The target is the glycine cleavage system H-like protein from Staphylococcus aureus.

Target sequence: MKKLANYLWVEKVGDLYVFSMTPELQDDIGTVGYVEFVSPDEVKVDDEIVSIEASKTVIDVQTPLSGTIIERNTKAEEEPTILNSEKPEENWLFKLDDVDKEAFLALPEA

Starting nanobody, numbered sequentially rather than by an antibody scheme: QLQLVESGGGLVQAGGSLRLSCTASGRMNIMGWFRQGPGKEREFVASIVGRLGNTYYADSVKGRFTISRDNAKNTLYLQMNSLKSEDTAVYYCAKILFFDPDNPESALKNVGVWGKGTRVTVSS

Folding the sequences together gives this model.
């Protein structure tokens, strides 16, 4: 089950919630040139997680869900264009634990 | 979460100058000023964007207004010179989530947080 929120795909994978670039976000911003993760581990809805500067757009990406960040795709800070990839192992952004399942289920379907 | 508080509004004569300030409770990466004149819709005025601080202006204010920020003080500024009666409005500081440099006015649709506003009245 994939959800769509804040330009991101949100998917429950095992016990974690994975947030990834969407083709719509990739097309709207263009080639990614700079990525900076900007949040602490504990985050609330609408907290800024990552800033992305791309060829057409600058965006501050907010989390649609509260929780604890377990993992960030920090390789994107070194190789920003991996966020333009179609490969799920490259275009993910962060993973949350401690997410309210009801809040996830309330997100729009992809 | 992010809070924005504007100050510096007031009454000023045409041709005069005024400096608005906006104190932010957090990170100021993509910020802007918007305004709403009497009987008008809210409109883009200026933005300052990204780590390099590139600036963008509505045509109606180019050359007269200057946006700046002081990240150490978490403060955004709007210096307004050569004021005209058409500049009379409530001015809003805003956090922008998505900014297109080729279409700055579209930032209005992508504001995440608004300040409460500060009133500027330009008298003749």
């Amino acid at each position: 089950m994939k959800k769509l929120a804040n330009y991101l795909w949100v998917e429950k994978v095992g016990d974690l919630y994975v947030f990834s670039m969407t083709p719509e976000l990739q097309d709207d911003i263009g080639t990614v040139g700079y990525v900076e993760f900007v949040s602490p581990d504990e985050v609330k809805v609408d907290d800024e997680i990552v800033s992305i500067e791309a060829s057409k757009t600058v965006i501050d990406v907010q989390t649609p869900l509260s929780g604890t960040i377990i993992e960030r795709n920090t390789k994107a800070e070194e190789e920003p264009t991996i966020l333009n990839s179609e490969k799920p192992e490259e275009n993910w952004l962060f993973k949350l634990d401690d997410v309210d399942k009801e809040a996830f289920l309330a997100l729009p379907e992809a | 979460q992010l809070q924005l508080v504007e100050s510096g509004g007031g009454l000023v004569q045409a041709g005069g100058s005024l400096r608005l300030s906006c104190t932010a409770s957090g990170r100021m990466n993509i910020m802007g000023w918007f305004r709403q004149g009497p009987g008008k819709e809210r409109e883009f005025v200026a933005s300052i964007v990204g780590r390099l601080g590139n600036t963008y202006y509505a045509d109606s204010v180019k050359g007269r207004f200057t946006i700046s920020r002081d990240n150490a003080k978490n403060t955004l500024y709007l210096q307004m010179n050569s004021l005209k009666s058409e500049d009379t409005a409530v001015y809003y500081c805003a956090k922008i989530l998505f900014f297109d440099p080729d279409n700055p006015e579209s930032a209005l649709k992508n504001v995440g947080v608004w300040g409460k506003g500060t009133r500027v009245t330009v008298s003749s």

All structures and effects here are computed, not measured, with outcomes resting on a prediction model's score for the interface.

Trial 1 makes the mutation L97Y. The binder's Leu97 shares a backbone hydrogen bond with target Asp60 and rests against Gln62. The mutant is superior by the score and becomes the parent, the design on which further mutations are made. Tyr97 keeps both contacts and also reaches target Glu48, so the larger ring probably helps by covering more surface.

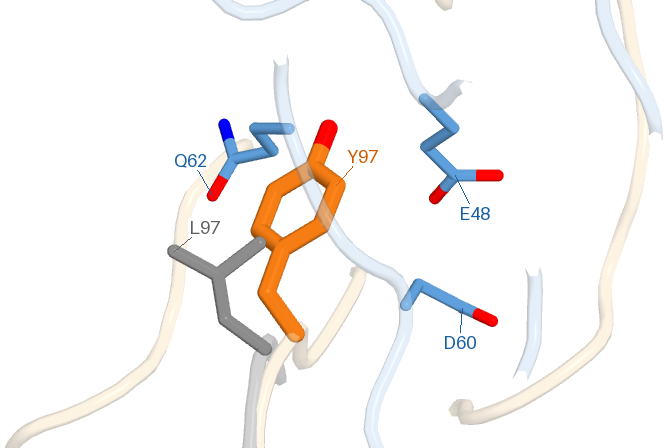
L97Y beside target Glu48, Asp60 and Gln62, with the old side chain gray, the new one orange and target residues blue. In every panel, a dashed line is a polar contact in that particular model; the text goes by what most predictions agree on, which may be fewer bonds.

Trial 2, G112Q, adds a side chain where the binder has no stable contact. The score is essentially unchanged, and the parent stays. Gln112 only grazes target Asp46, Glu48 and Gln62, apparently too lightly to matter.

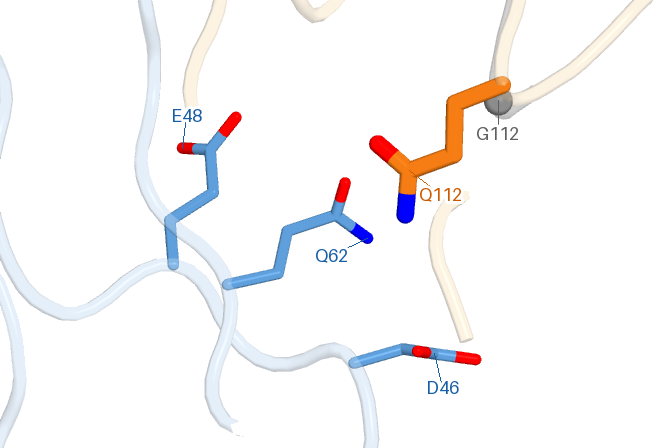
G112Q with target Asp46, Glu48 and Gln62.

Trial 3, N110G, removes a binder side chain that makes no lasting contact with the target. This design scores as superior and is carried forward. Gly110 makes no contact either, but binder Asn29 gains a hydrogen bond to target Ser51. The benefit seems indirect, perhaps because glycine lets the loop settle differently.

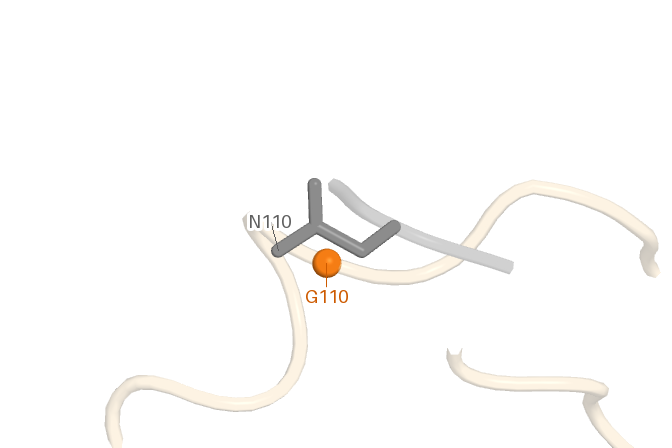
N110G, with no target residue near enough to draw.

In trial 4, F98M replaces a ring that lies against target Tyr7, Thr57 and Ile59. The result is level with the parent, so Phe98 remains. Methionine meets the same residues, suggesting that a flexible hydrophobic chain can stand in for the ring.

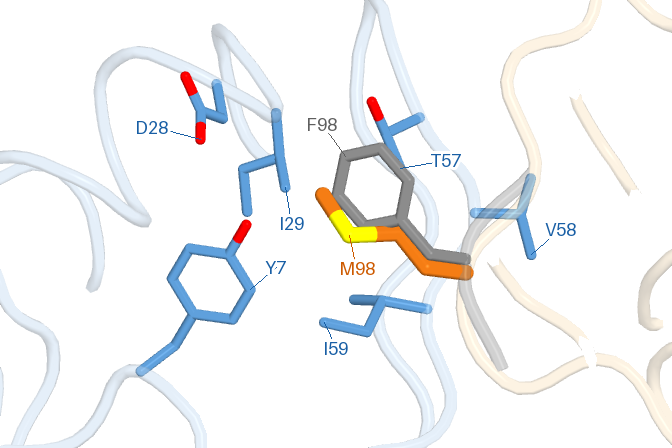
F98M with target residues including Tyr7, Thr57 and Ile59.

Trial 5 is R51L. In the parent, Arg51 leans on target Tyr34 and has a backbone hydrogen bond to Glu53. The mutant is far inferior by the score and is dropped. Leucine retains both contacts, so they do not explain the loss. One possibility is that the positive charge matters near target Glu53, with which Arg51 forms a salt bridge in the starting design.

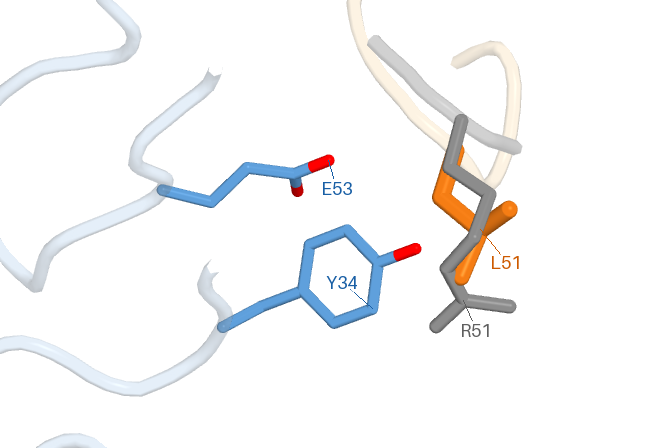
R51L with target Tyr34 and Glu53.

Trial 6, I30D, changes a residue nestled against target Val58, Ile59 and Asp60. It proves inferior to the parent. Asp30 touches only Asp60, bringing negative charges together. Binder Arg27 also loses its salt bridge to that aspartate, and both Arg27 and Asn29 lose their hydrogen bonds to target Ser51. Repulsion and lost hydrophobic contact probably unsettle the whole patch.

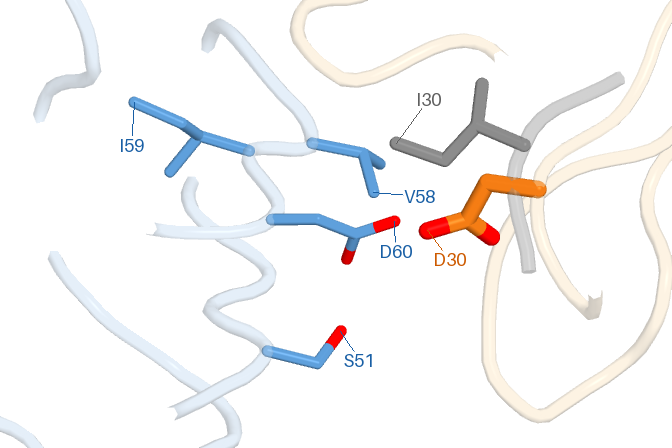
I30D with target Ser51, Val58, Ile59 and Asp60.

Trial 7, Y97L, restores the original leucine where tyrosine now contacts target Glu48, Asp60 and Gln62. By the score, the reversal is inferior, and Tyr97 stays. Leucine holds the backbone bond to Asp60 and the Gln62 contact but no longer lies against the acidic residues, which supports a role for the ring's reach.

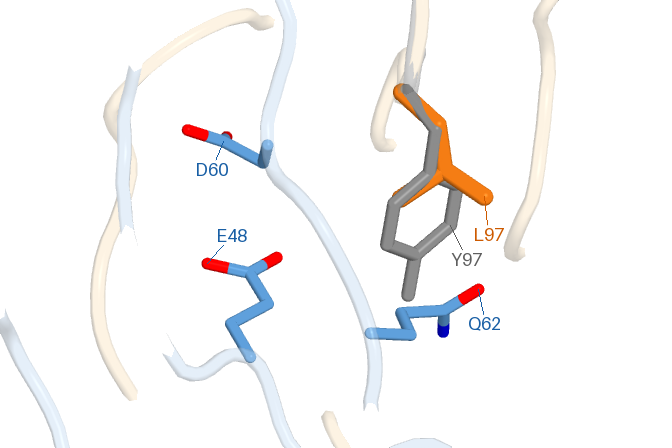
Y97L with target Glu48, Asp60 and Gln62.

Trial 8, Y97H, puts a different ring in place of the tyrosine spanning those same target residues. The design is inferior and is set aside. His97 hydrogen-bonds to target Glu48 and preserves the backbone bond and Gln62 contact. The new bond apparently does not repay the lost packing against Glu48 and Asp60.

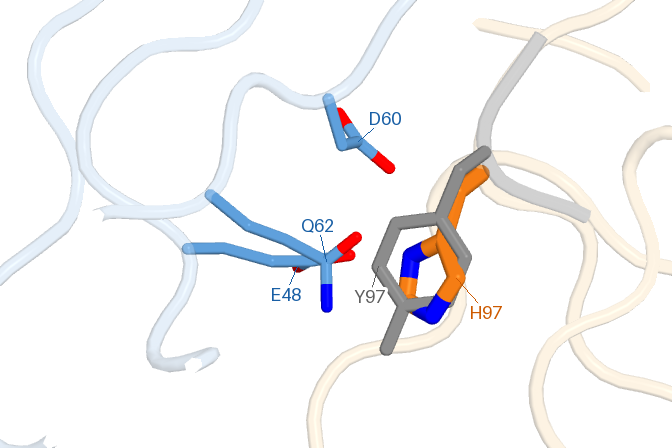
Y97H with target Glu48, Asp60 and Gln62.

Trial 9 is F99W, at a residue whose backbone pairs with that of target Val58. The score rates it far inferior, so Phe99 is retained. The backbone hydrogen bond survives, leaving the drop unexplained by contacts. The bulkier indole may fit poorly within the binder's own loop.

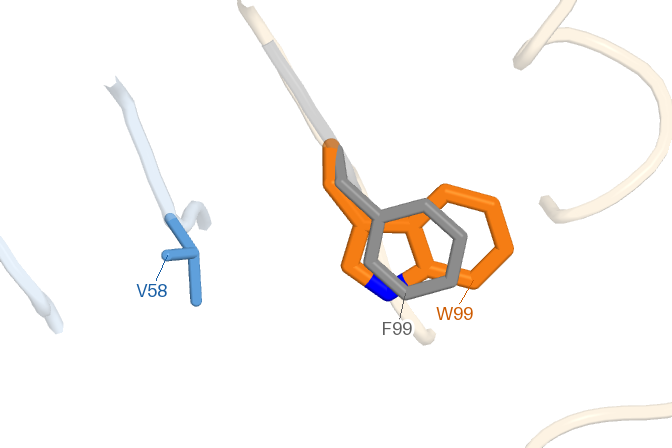
F99W with target Val58.

In trial 10, R27Y replaces an arginine that forms salt bridges with target Glu48 and Asp60, hydrogen-bonds to Ser51 and touches Val38. This mutant is far inferior and is discarded. Tyr27 rests against Val38 and Glu48 but makes none of those polar interactions. A neutral ring seems a poor substitute for a positive charge at this acidic patch.

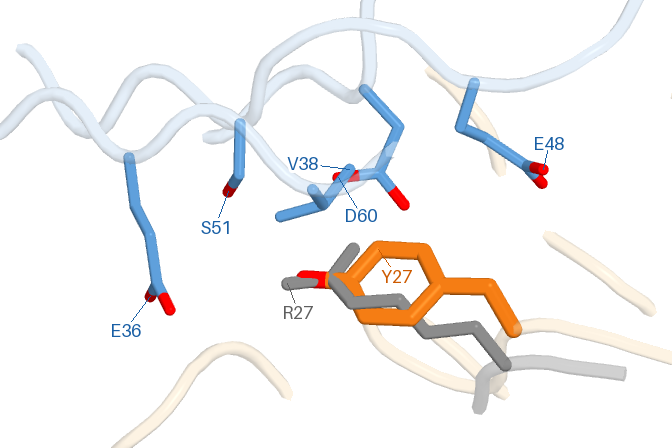
R27Y with target Glu36, Val38, Glu48, Ser51 and Asp60.

Trial 11, P101L, alters a proline that just brushes target Lys56 and Thr57. The design is superior by the score and becomes the parent. Leu101 settles against target Lys56, Thr57 and Val58 and forms a backbone hydrogen bond with Lys56. Proline has no amide hydrogen and restricts the chain, so replacing it plausibly extends the backbone pairing while adding side-chain contact.

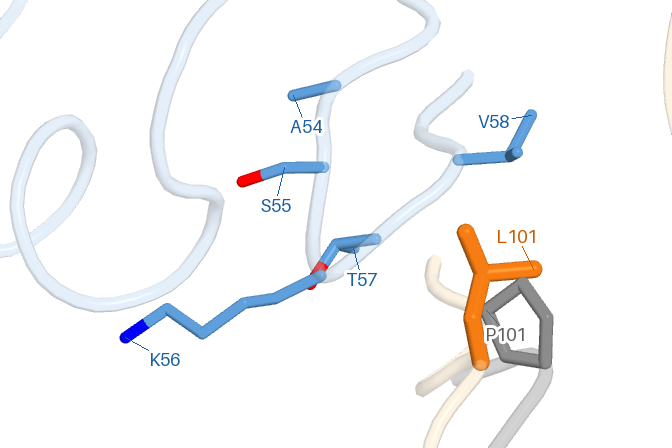
P101L with the target stretch from Ala54 to Val58.

Trial 12, F98H, changes the phenylalanine touching target Tyr7, Thr57 and Ile59. The score hardly moves, and the parent is kept. His98 stays against Thr57 and Ile59, loses Tyr7 and hydrogen-bonds to target Asp28. The gain and loss may roughly cancel.

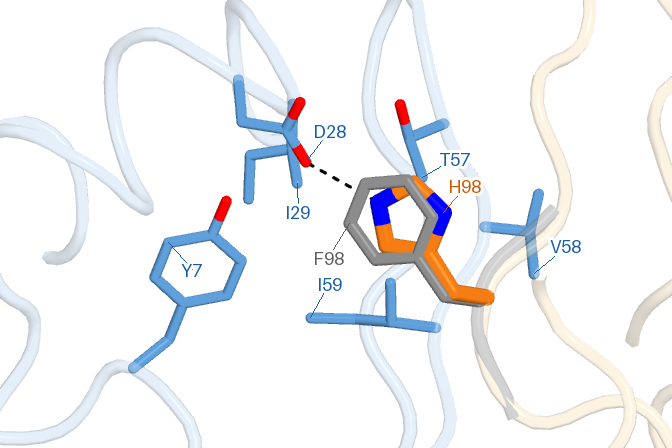
F98H with target residues including Tyr7, Asp28, Thr57 and Ile59.

Trial 13 makes G50R, where glycine has only glancing contact with target Glu53 and Val58. The outcome is inferior, so Gly50 stays. Despite the acidic residues nearby, arginine finds no stable partner. The position may need glycine's small size or backbone freedom more than it needs a complementary charge.

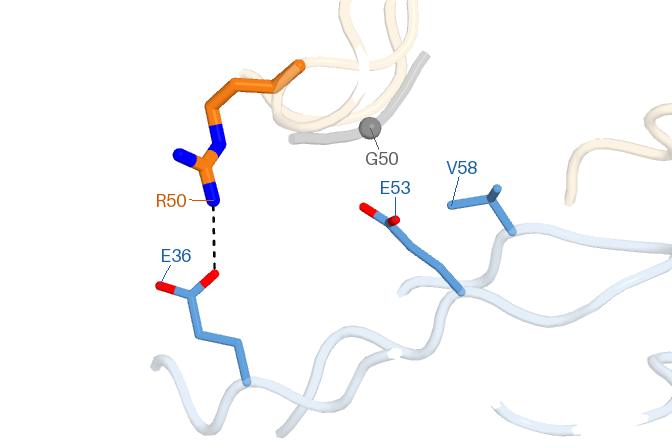
G50R with target Glu36, Glu53 and Val58.

In trial 14, N29H replaces an asparagine hydrogen-bonded to target Ser51 and Asp60. It scores about even with the parent and is not adopted. His29 keeps those bonds, adds another to target Glu53 and lies against these partners. Extra polar contacts may bring little because the groups involved must give up bonds to water.

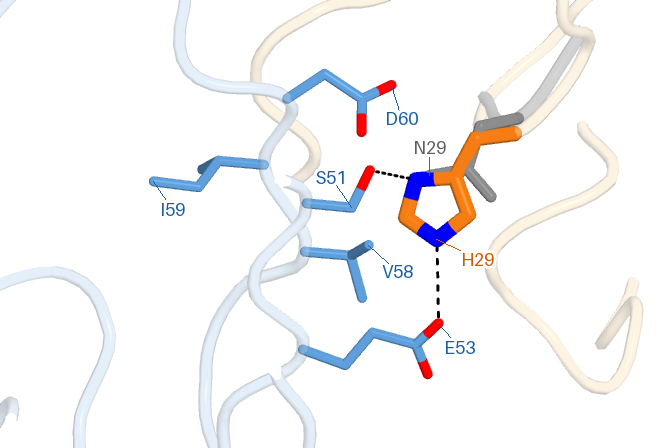
N29H with target residues including Ser51, Glu53 and Asp60.

Trial 15 applies Y97L to the parent that now carries Leu101, removing the ring from target Glu48, Asp60 and Gln62. This time the score is comparable, and Tyr97 stays. Leucine keeps only the backbone bond and Gln62 contact, just as in trial 7, so local contacts do not account for the difference. The added anchoring by Leu101 may make the tyrosine less important.

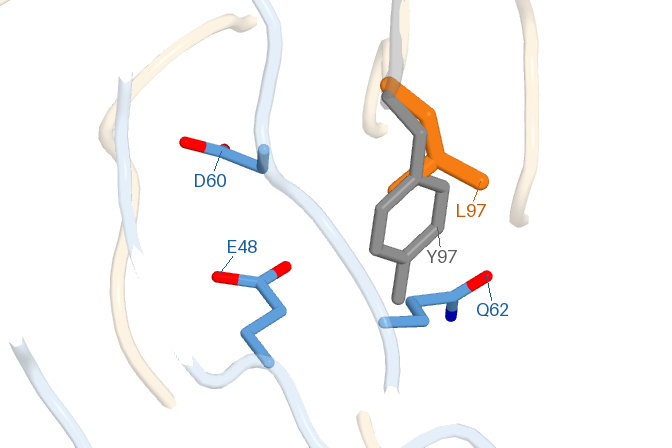
Y97L with target Glu48, Asp60 and Gln62.

Trial 16 tests F98M in this same parent, where Phe98 still meets target Tyr7, Thr57 and Ile59. The mutant is neither superior nor inferior, and is not kept. Methionine again reproduces the contacts, which likely explains the tie.

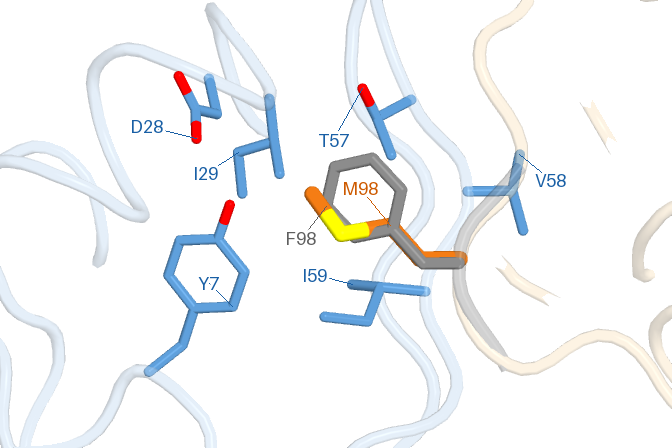
F98M with target residues including Tyr7, Thr57 and Ile59.

Trial 17, I96Y, changes a residue that only skims target Asp60. The score places it below the parent, which stands. Tyr96 gains no firmer contact, while binder Tyr97 loses its packing against target Asp60 and binder Phe98 loses target Tyr7. The larger side chain probably displaces its neighbours in the loop.

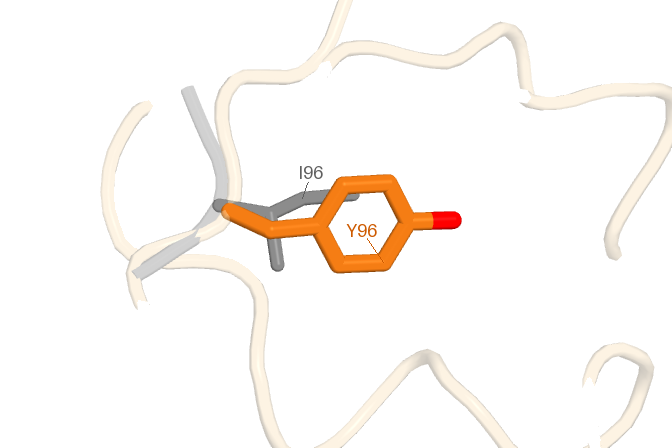
I96Y, with no target residue near enough to draw.

Trial 18, F98Y, adds a hydroxyl to the ring lying against target Tyr7, Thr57 and Ile59. There is no appreciable change in score, and Phe98 remains. Tyrosine makes the same contacts, and its hydroxyl appears to find no partner.

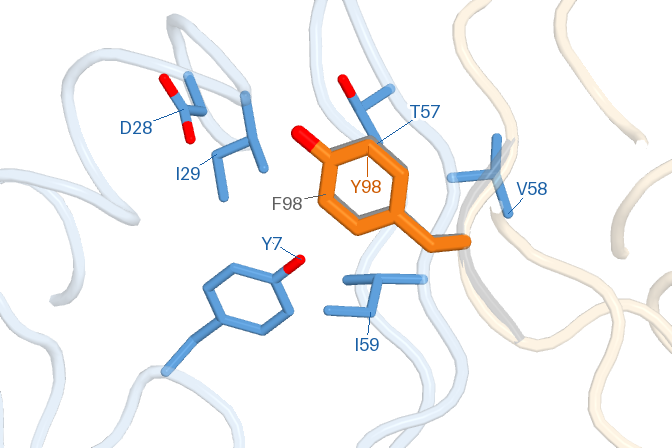
F98Y with target residues including Tyr7, Thr57 and Ile59.

The best design carries L97Y, N110G and P101L. It is far superior to the starting nanobody by the score, and its interface is predicted with confidence.

Final sequence: QLQLVESGGGLVQAGGSLRLSCTASGRMNIMGWFRQGPGKEREFVASIVGRLGNTYYADSVKGRFTISRDNAKNTLYLQMNSLKSEDTAVYYCAKIYFFDLDNPESALKGVGVWGKGTRVTVSS

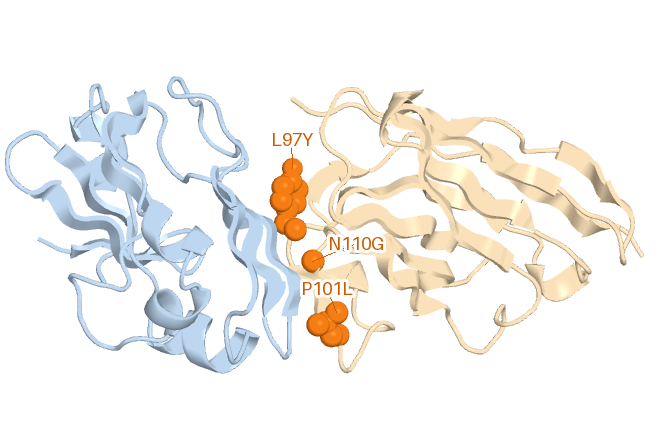
The final complex, with the target pale blue, the binder pale orange and the side chains changed from the start as orange spheres.

The predictions favor a binder that pairs its backbone with the target stretch from Lys56 to Asp60, using positions 97, 99 and 101. Leucine is preferred to proline at 101, and phenylalanine is strongly preferred to tryptophan at 99. Tyrosine suits 97, although its advantage over leucine fades once Leu101 is present. Position 98 is tolerant, accepting phenylalanine, methionine, histidine or tyrosine.

Around this pairing, the favored design sets the positive charges of binder Arg27 and Lys95 against target Glu48 and Asp60, and hydrophobic Ile30 and Val49 against target Val58, though Lys95 and Val49 are untested. It also keeps a hydrogen-bonding asparagine or histidine at 29, arginine at 51, and glycine at 50 and 110. The predictions argue against removing either interface arginine, placing an acid beside target Asp60, or adding bulk at binder positions 50, 96 and 99.